Q: The target is SlyD, an FKBP-type peptidyl-prolyl cis-trans isomerase from Syntrophobacteraceae: MKQVKECMKVTIDFTVKTTTKHGEVQQSPPATSTFVYGVDVQYPSVEAALMNKKVGDRVQVYVPPEEIFGPHDPELVRELPRSDYKEERLRVGKVYREMRNRSLVEFLVLELGEDVIVADFNHPNAGASAEFDIVIRDIREASKEEMRPSCERGGTVSSSATAPDGLCESNV

The starting binder is a nanobody, numbered sequentially rather than by an antibody scheme: QLQLVESGGGLVQAGGSMRLSCAASGSISGYWWGWHRQAPGKQRELVAAIYILSPFYDDSVKGRFTISRDNTKNTVYLQMNSLKVEDTAVYYCARLNYYSDDPDYWGQGTQVTVSS

Predicted starting complex, target first:
Amino acid sequence: MKQVKECMKVTIDFTVKTTTKHGEVQQSPPATSTFVYGVDVQYPSVEAALMNKKVGDRVQVYVPPEEIFGPHDPELVRELPRSDYKEERLRVGKVYREMRNRSLVEFLVLELGEDVIVADFNHPNAGASAEFDIVIRDIREASKEEMRPSCERGGTVSSSATAPDGLCESNV
Amino acid sequence: QLQLVESGGGLVQAGGSMRLSCAASGSISGYWWGWHRQAPGKQRELVAAIYILSPFYDDSVKGRFTISRDNTKNTVYLQMNSLKVEDTAVYYCARLNYYSDDPDYWGQGTQVTVSS
């Protein structure tokens, strides 16, 4: 029986439960994904959890914020003067947006005080984690066409996180 | 130069389902992908985005729409269930920047019309 390993085309069914920095949980609908293991970009925690699994296996895996949008940075939560912003756009739990001096002013409103705004300048999903519930539906060898690596070498470059194309020995 | 081609749009009754596809001319691995829509007289808005396996949805479509991807076919999908008349729009596939919703590439759009 085929196993999940380098250069295998893997199809999974999964659900994801996303937990925000504030502890709010959102359950996504069931979805399907097909990828080439070890070639396509994948969360490190999911990649480790899927290694050597077989069709029909169910895998539950936690993905920490560092693998998604990064941790929530409390230094990007700032107090702003309320009078400097358009009152009709200030709503707790909503993103404030304004073009000011040809720059976008954008933040999540965490709190509205009498004279101050507690504003969060993080990515809206920073600090979010995910819990995946995965069922492996299909495993087959990837074709040469499907083995097109997206390799951007150069340490921590922003284009590609990893490039494991040297690990797939199907004459690539 | 990446090319994006949307398909699957058309006319559907309210309560129905429709699946949109976005075929890319190159690899979709390692990027953010989004579906936007533009209703008549409205600005274009992001309705769903996906990074690797993690989908993100606008509140107006949560629980009804599902974004997914097949990297081996270089295709991003939008499954739309329980469609409402308010979902009528031109839907655009886009490649998004990692920390920005400013797309690098847009498709030409596909019309979705939901009739009552």

How does it sit?

A: Its CDR2 meets a largely hydrophobic surface, with L53 against target I12, F14, Q42 and F132. CDR1 reaches target D40, V41 and F69, while framework N71 forms a backbone hydrogen bond with target strand residue T34. All structures and binding changes here are computed, not measured.

Q: What does the first round, F56I/Y99N, do?

A: F56 in CDR2 rests on target F69 and N125, and Y99 in CDR3 grazes target H123. The pair is predicted to impair binding and is dropped. No reliable pose emerges, and neither substitution can be blamed alone.

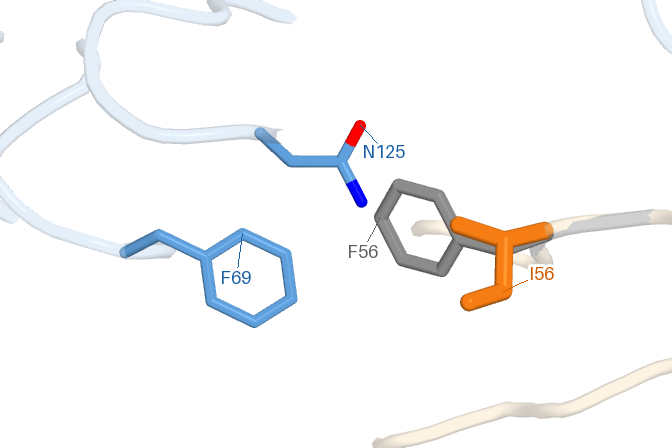
F56I near target F69 and N125, with the old side chain gray, the new one orange and target residues blue. Throughout, dashed lines are the polar contacts of just the one model drawn; only those that persist from model to model count as bonds in the text.

Q: What about L96G?

A: L96 in CDR3 has no lasting target contact. Predicted affinity increases, and this becomes the working design. Glycine makes no steady contact either, but binder Y51 gains target I68 and binder S54 adds a backbone hydrogen bond to target Y43. Binder W32 and F56 lose target F69 and N125, respectively. The benefit is probably indirect, perhaps through loop shape.

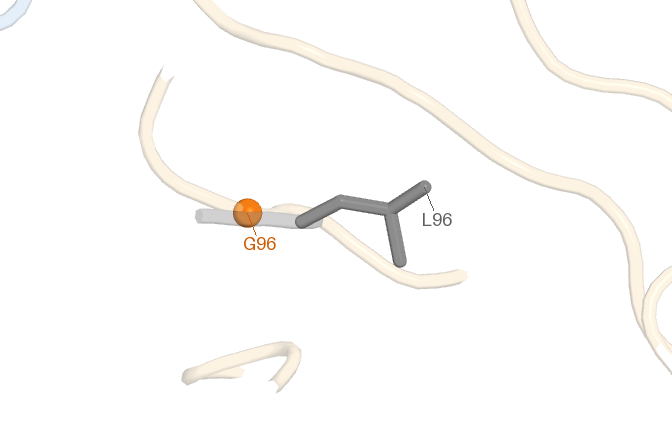
L96G, with no target residue close enough to show.

Q: And S54M, in CDR2?

A: S54 hydrogen-bonds to target Y43 through both side chain and backbone. Methionine comes out far ahead in the prediction and is kept. It retains the backbone bond and reaches target T18, I68 and A130, while the pose shifts and binder Y51 and L53 lose target I68 and V46, respectively. A long nonpolar side chain probably fills hydrophobic space that serine cannot.

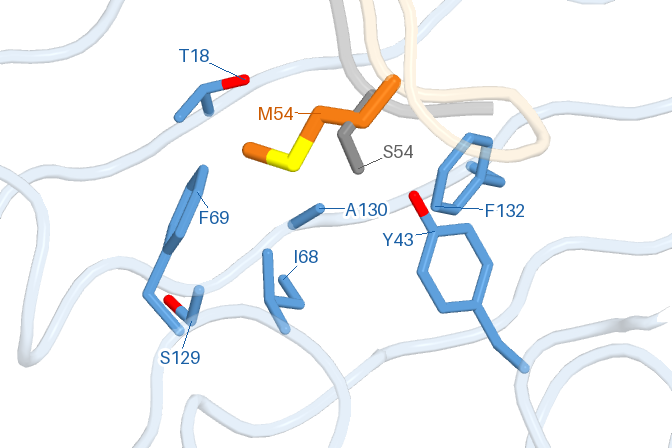
S54M among target T18, Y43, I68 and A130.

Q: How does Y57V fare?

A: Y57 in CDR2 only brushes target P29. The substitution is computed to be unfavorable, so tyrosine stays. Valine has no steady contact, although binder Y98 gains a hydrogen bond to the target F69 backbone. Reaching the proline may take a ring.

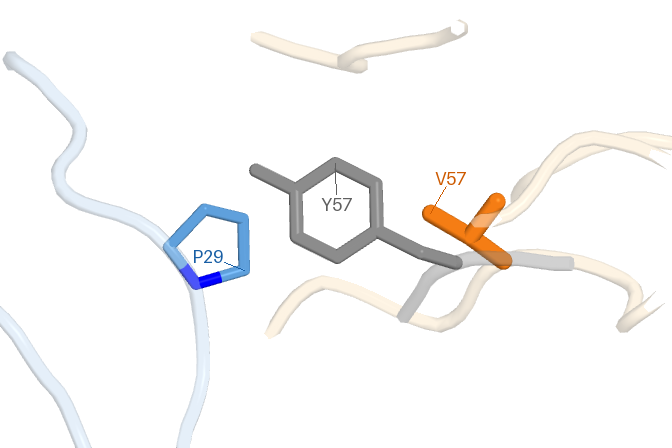
Y57V beside target P29.

Q: What happens with F56P?

A: F56 lies against target F69. Predicted affinity decreases sharply, and the variant cannot be placed with confidence. Proline removes the aromatic ring and constrains the backbone, and either could matter.

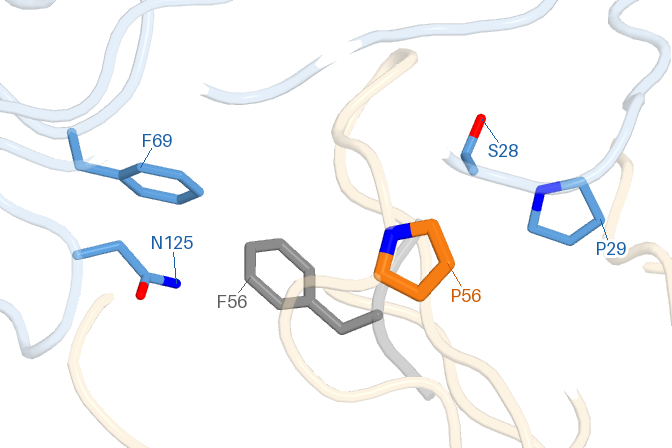
F56P with target S28, P29, F69 and N125.

Q: And I52P?

A: I52 in CDR2 touches target V41, Q42 and Y43. This variant comes out behind in the prediction. Proline keeps target V41 and Y43 but loses Q42, suggesting that isoleucine fits this target loop more fully.

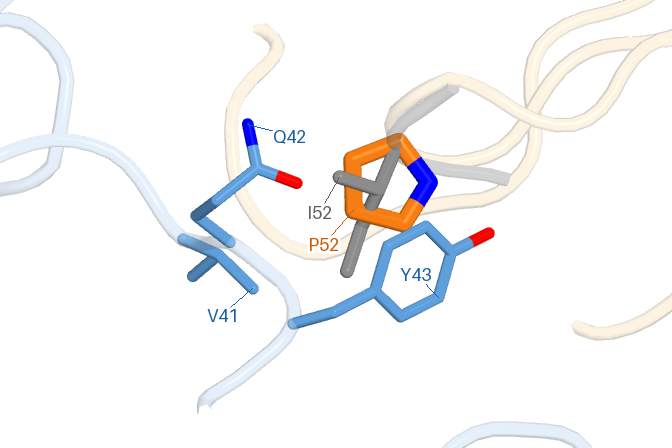
I52P against target V41, Q42 and Y43.

Q: What does S29Y do in CDR1?

A: S29 contacts target D40 and hydrogen-bonds to the target V41 backbone. Tyrosine is predicted to impair binding. It touches both residues without that bond, and the pose moves, bringing binder Y51 onto target F69. Serine's short reach probably places its hydroxyl where tyrosine's cannot go.

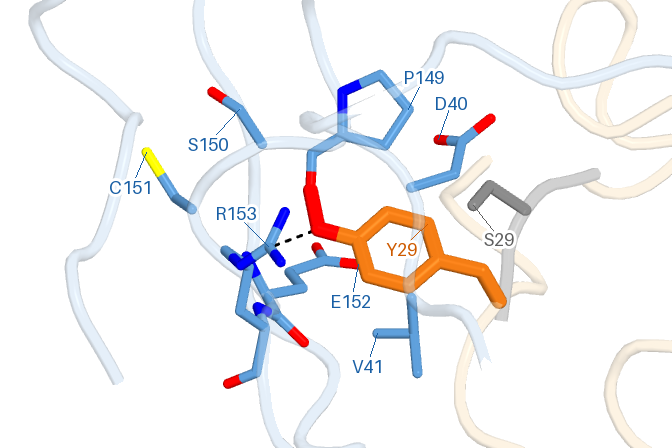
S29Y near target D40, V41 and P149.

Q: How about P55F/Y98W?

A: P55 in CDR2 sits on target V16, and Y98 in CDR3 skims target H123. Together the substitutions are computed to be strongly unfavorable. F55 only grazes target F14 and A31, while W98 meets target I68 and F69. The pose shifts, and framework D70 and T72 lose target T34 and F35, respectively. Added bulk may pry the framework away, though the two effects cannot be separated.

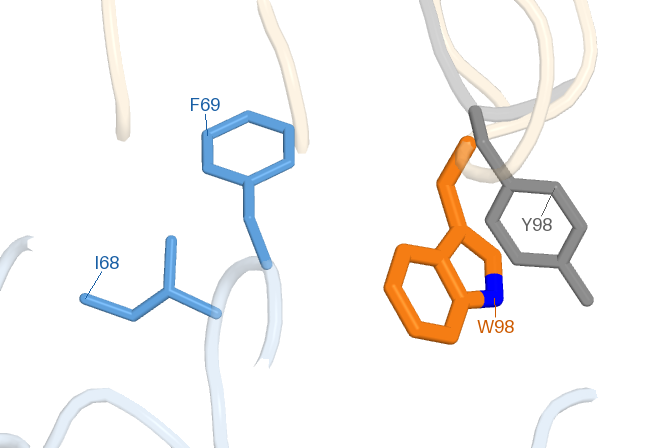
Y98W with target I68 and F69.

Q: What comes of L53E?

A: In the working design, L53 nestles among target I12, F14, Y43 and F132. Predicted affinity decreases greatly. Glutamate keeps target F14 and F132 and hydrogen-bonds to target S33 and Q42, but framework contacts with target D40 and E146 disappear. The new bonds probably cannot repay the cost of burying a charge in a hydrophobic pocket.

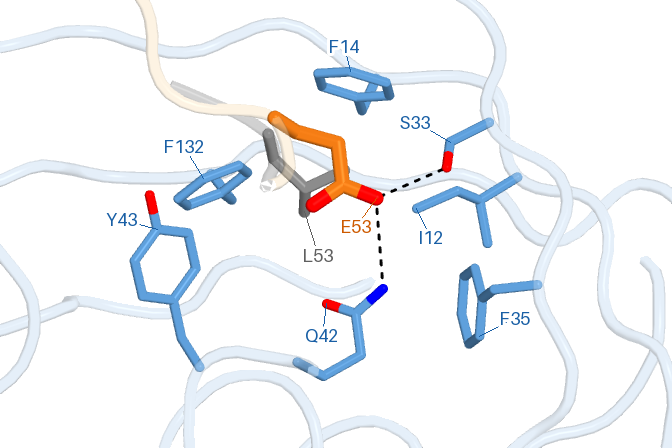
L53E among target I12, F14, S33, Q42, Y43 and F132.

Q: And Y98S?

A: Y98 has just a glancing contact with target H123. Serine comes out behind in the prediction. It holds no steady contact, the pose changes, and binder T72 loses target F35. The tyrosine may help orient the binder, but its contacts explain little.

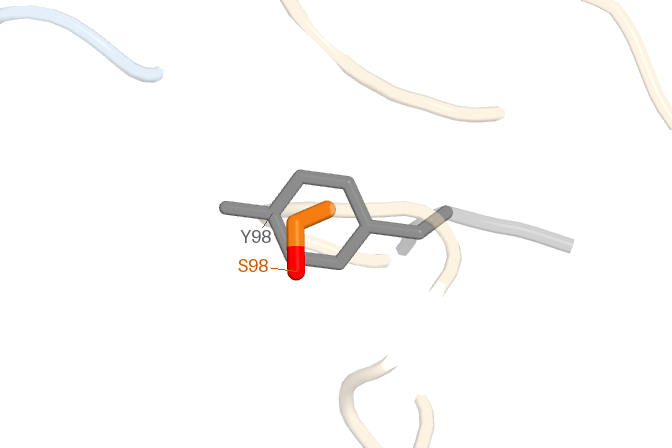
Y98S, with no target residue near enough to draw.

Q: What does Y51H change?

A: Y51 in CDR2 hydrogen-bonds to target Y43 through its backbone. Predicted affinity is about the same, and the working design keeps tyrosine. Histidine makes the same bond, which probably depends little on the side chain.

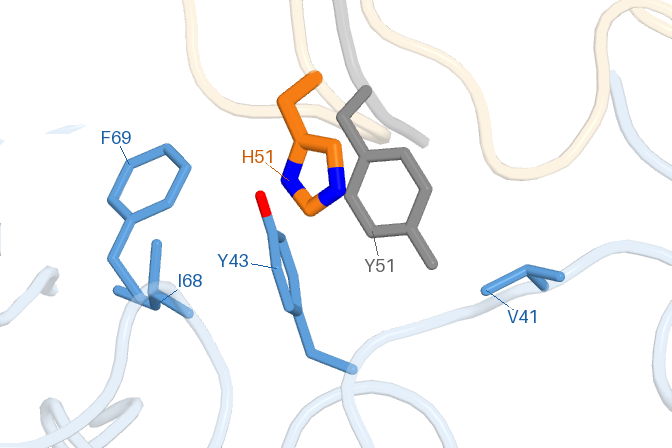
Y51H near target V41, Y43, I68 and F69.

Q: How does W32V/I52Y do?

A: W32 in CDR1 leans on target F69, and I52 on target V41, Q42 and Y43. The pair is predicted to impair binding severely. V32 has no steady contact, and Y52 misses target Q42. Binder Y51 and Y98 take up target F69, but binder S29 loses target D40 and V41, and binder N71 loses its hydrogen bond to target D40. The lost ring, crowding at position 52, or both could be responsible.

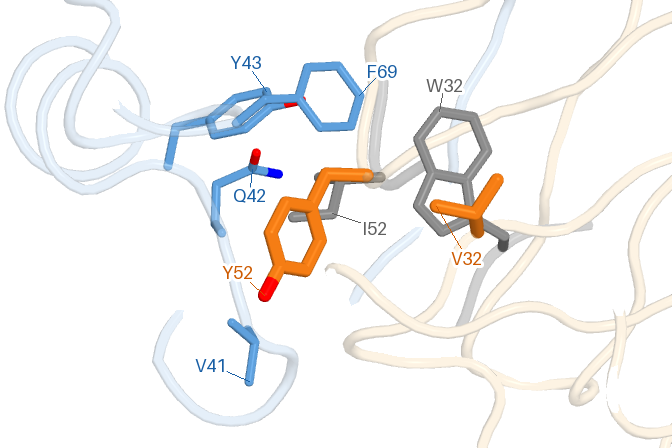
W32V/I52Y with target V41, Q42, Y43 and F69.

Q: And I52T/M54S?

A: I52 covers that same target loop, while M54 touches target T18, I68 and A130 and bonds through its backbone to target Y43. This round comes out far behind in the prediction, with no dependable pose. Both substitutions trade nonpolar surface for a hydroxyl. Undoing S54M probably costs much, though threonine may contribute.

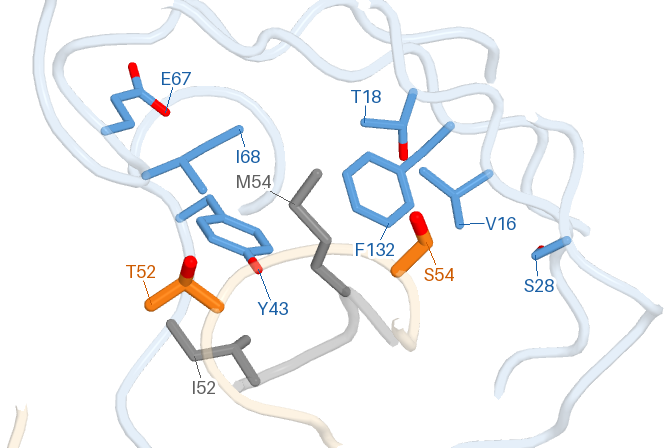
I52T/M54S near target V16, T18, Y43 and I68.

Q: What about M54G?

A: It replaces the same methionine, lodged against target T18, I68 and A130. Glycine is computed to be highly unfavorable, and its pose is uncertain. Like the serine comparison, this suggests the site needs filling.

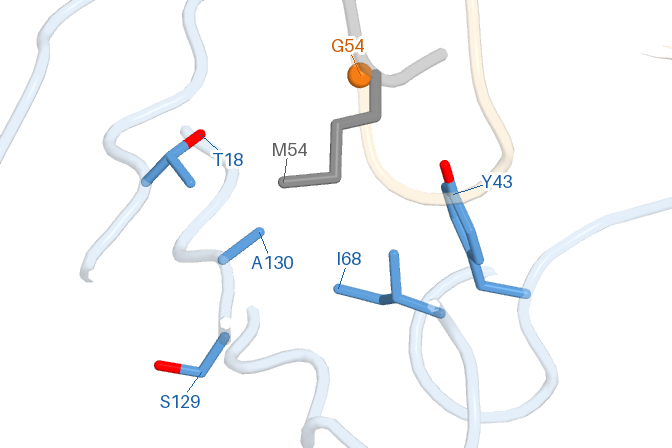
M54G with target T18, Y43, I68 and A130.

Q: How does L53D fare?

A: L53 contacts target I12, F14, Y43 and F132. With aspartate, predicted affinity decreases steeply. Only target F14 stays in touch with it, the pose shifts, and framework contacts with target T34, D40 and E146 are lost. As with glutamate, charge seems ill suited to this pocket.

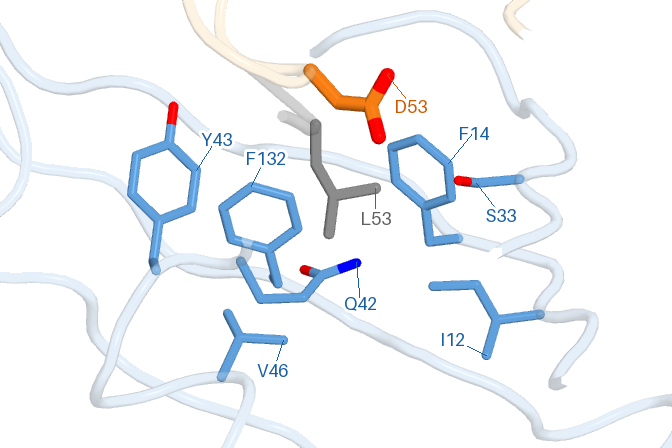
L53D among target I12, F14, Y43 and F132.

Q: What does W33T/Y57F do?

A: W33 in CDR1 has no stable target contact, and Y57 lightly touches target P29. The pair is predicted to improve binding and joins the working design. T33 also stays clear, while F57 settles onto target P29. Binder L53 regains target V46, and framework S68 touches target T32 and hydrogen-bonds to its backbone, though binder N71 loses its bond to target D40. A ring without the hydroxyl may fit the proline better, but W33T could contribute indirectly.

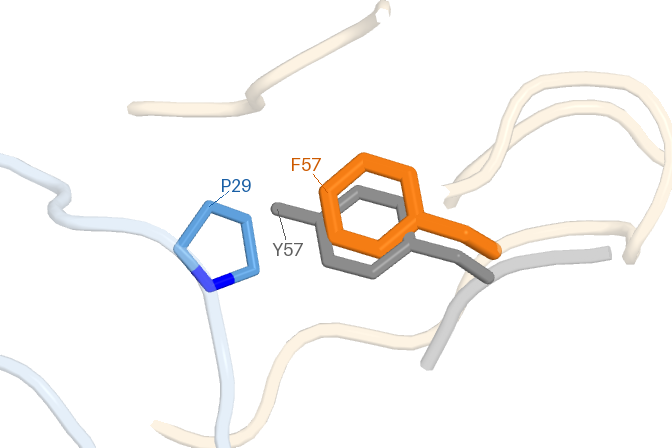
Y57F beside target P29.

Q: And G30M?

A: G30 in CDR1 is at the edge of contact with target V41. Predicted binding is essentially unchanged, so glycine stays. Methionine also just grazes that valine, apparently finding nothing to fill.

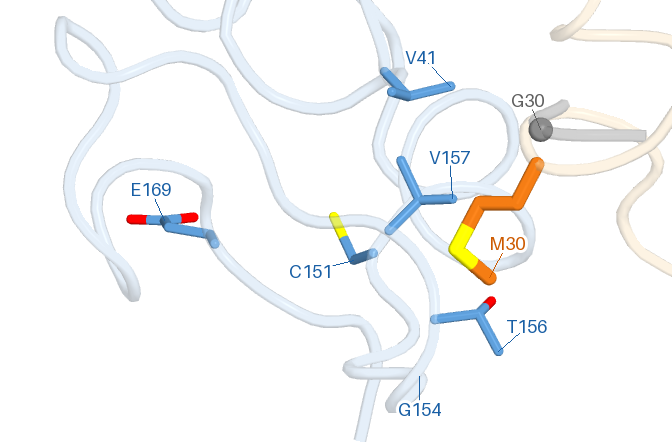
G30M near target V41, C151 and T156.

Q: Which design is best overall?

A: The one carrying W33T/S54M/Y57F/L96G, which comes out far ahead of the start in the prediction and has a confidently modelled interface: QLQLVESGGGLVQAGGSMRLSCAASGSISGYWTGWHRQAPGKQRELVAAIYILMPFFDDSVKGRFTISRDNTKNTVYLQMNSLKVEDTAVYYCARGNYYSDDPDYWGQGTQVTVSS

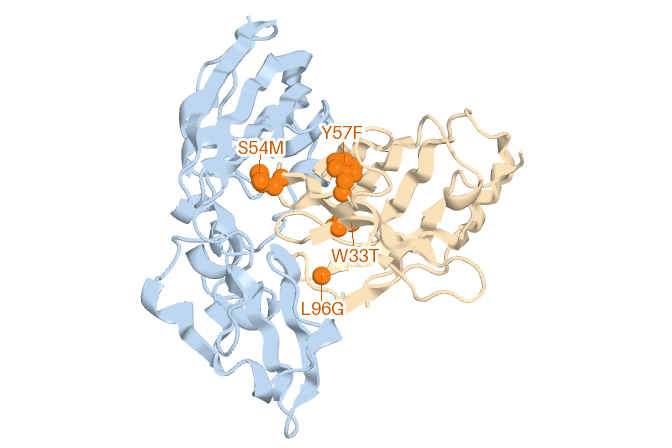
The final complex, with the target pale blue, the binder pale orange and side chains that differ from the start as orange spheres.

Q: What does this target want from a binder?

A: The predictions favor a hydrophobic CDR2: isoleucine at 52 along target V41 to Y43, leucine at 53 among target I12, F14 and F132, and methionine at 54, which ends up against target V16 and I68. They also favor keeping P55, with aromatic rings at 56 and 57 facing target F69 and P29.

Around that core, the preferred model has a small hydrogen-bonding serine at 29, binder W32 on target F69, and binder Y98 and Y99 on target H123. Framework R69 and N71 pair through their backbones with the target strand at T32 and T34. Glycine at 96 seems to help indirectly, while positions 30 and 51 tolerate the substitutions tried. The predictions argue against acidic residues at 53, small ones at 54, 57 or 98, proline at 52 or 56, and a bulky ring at 29.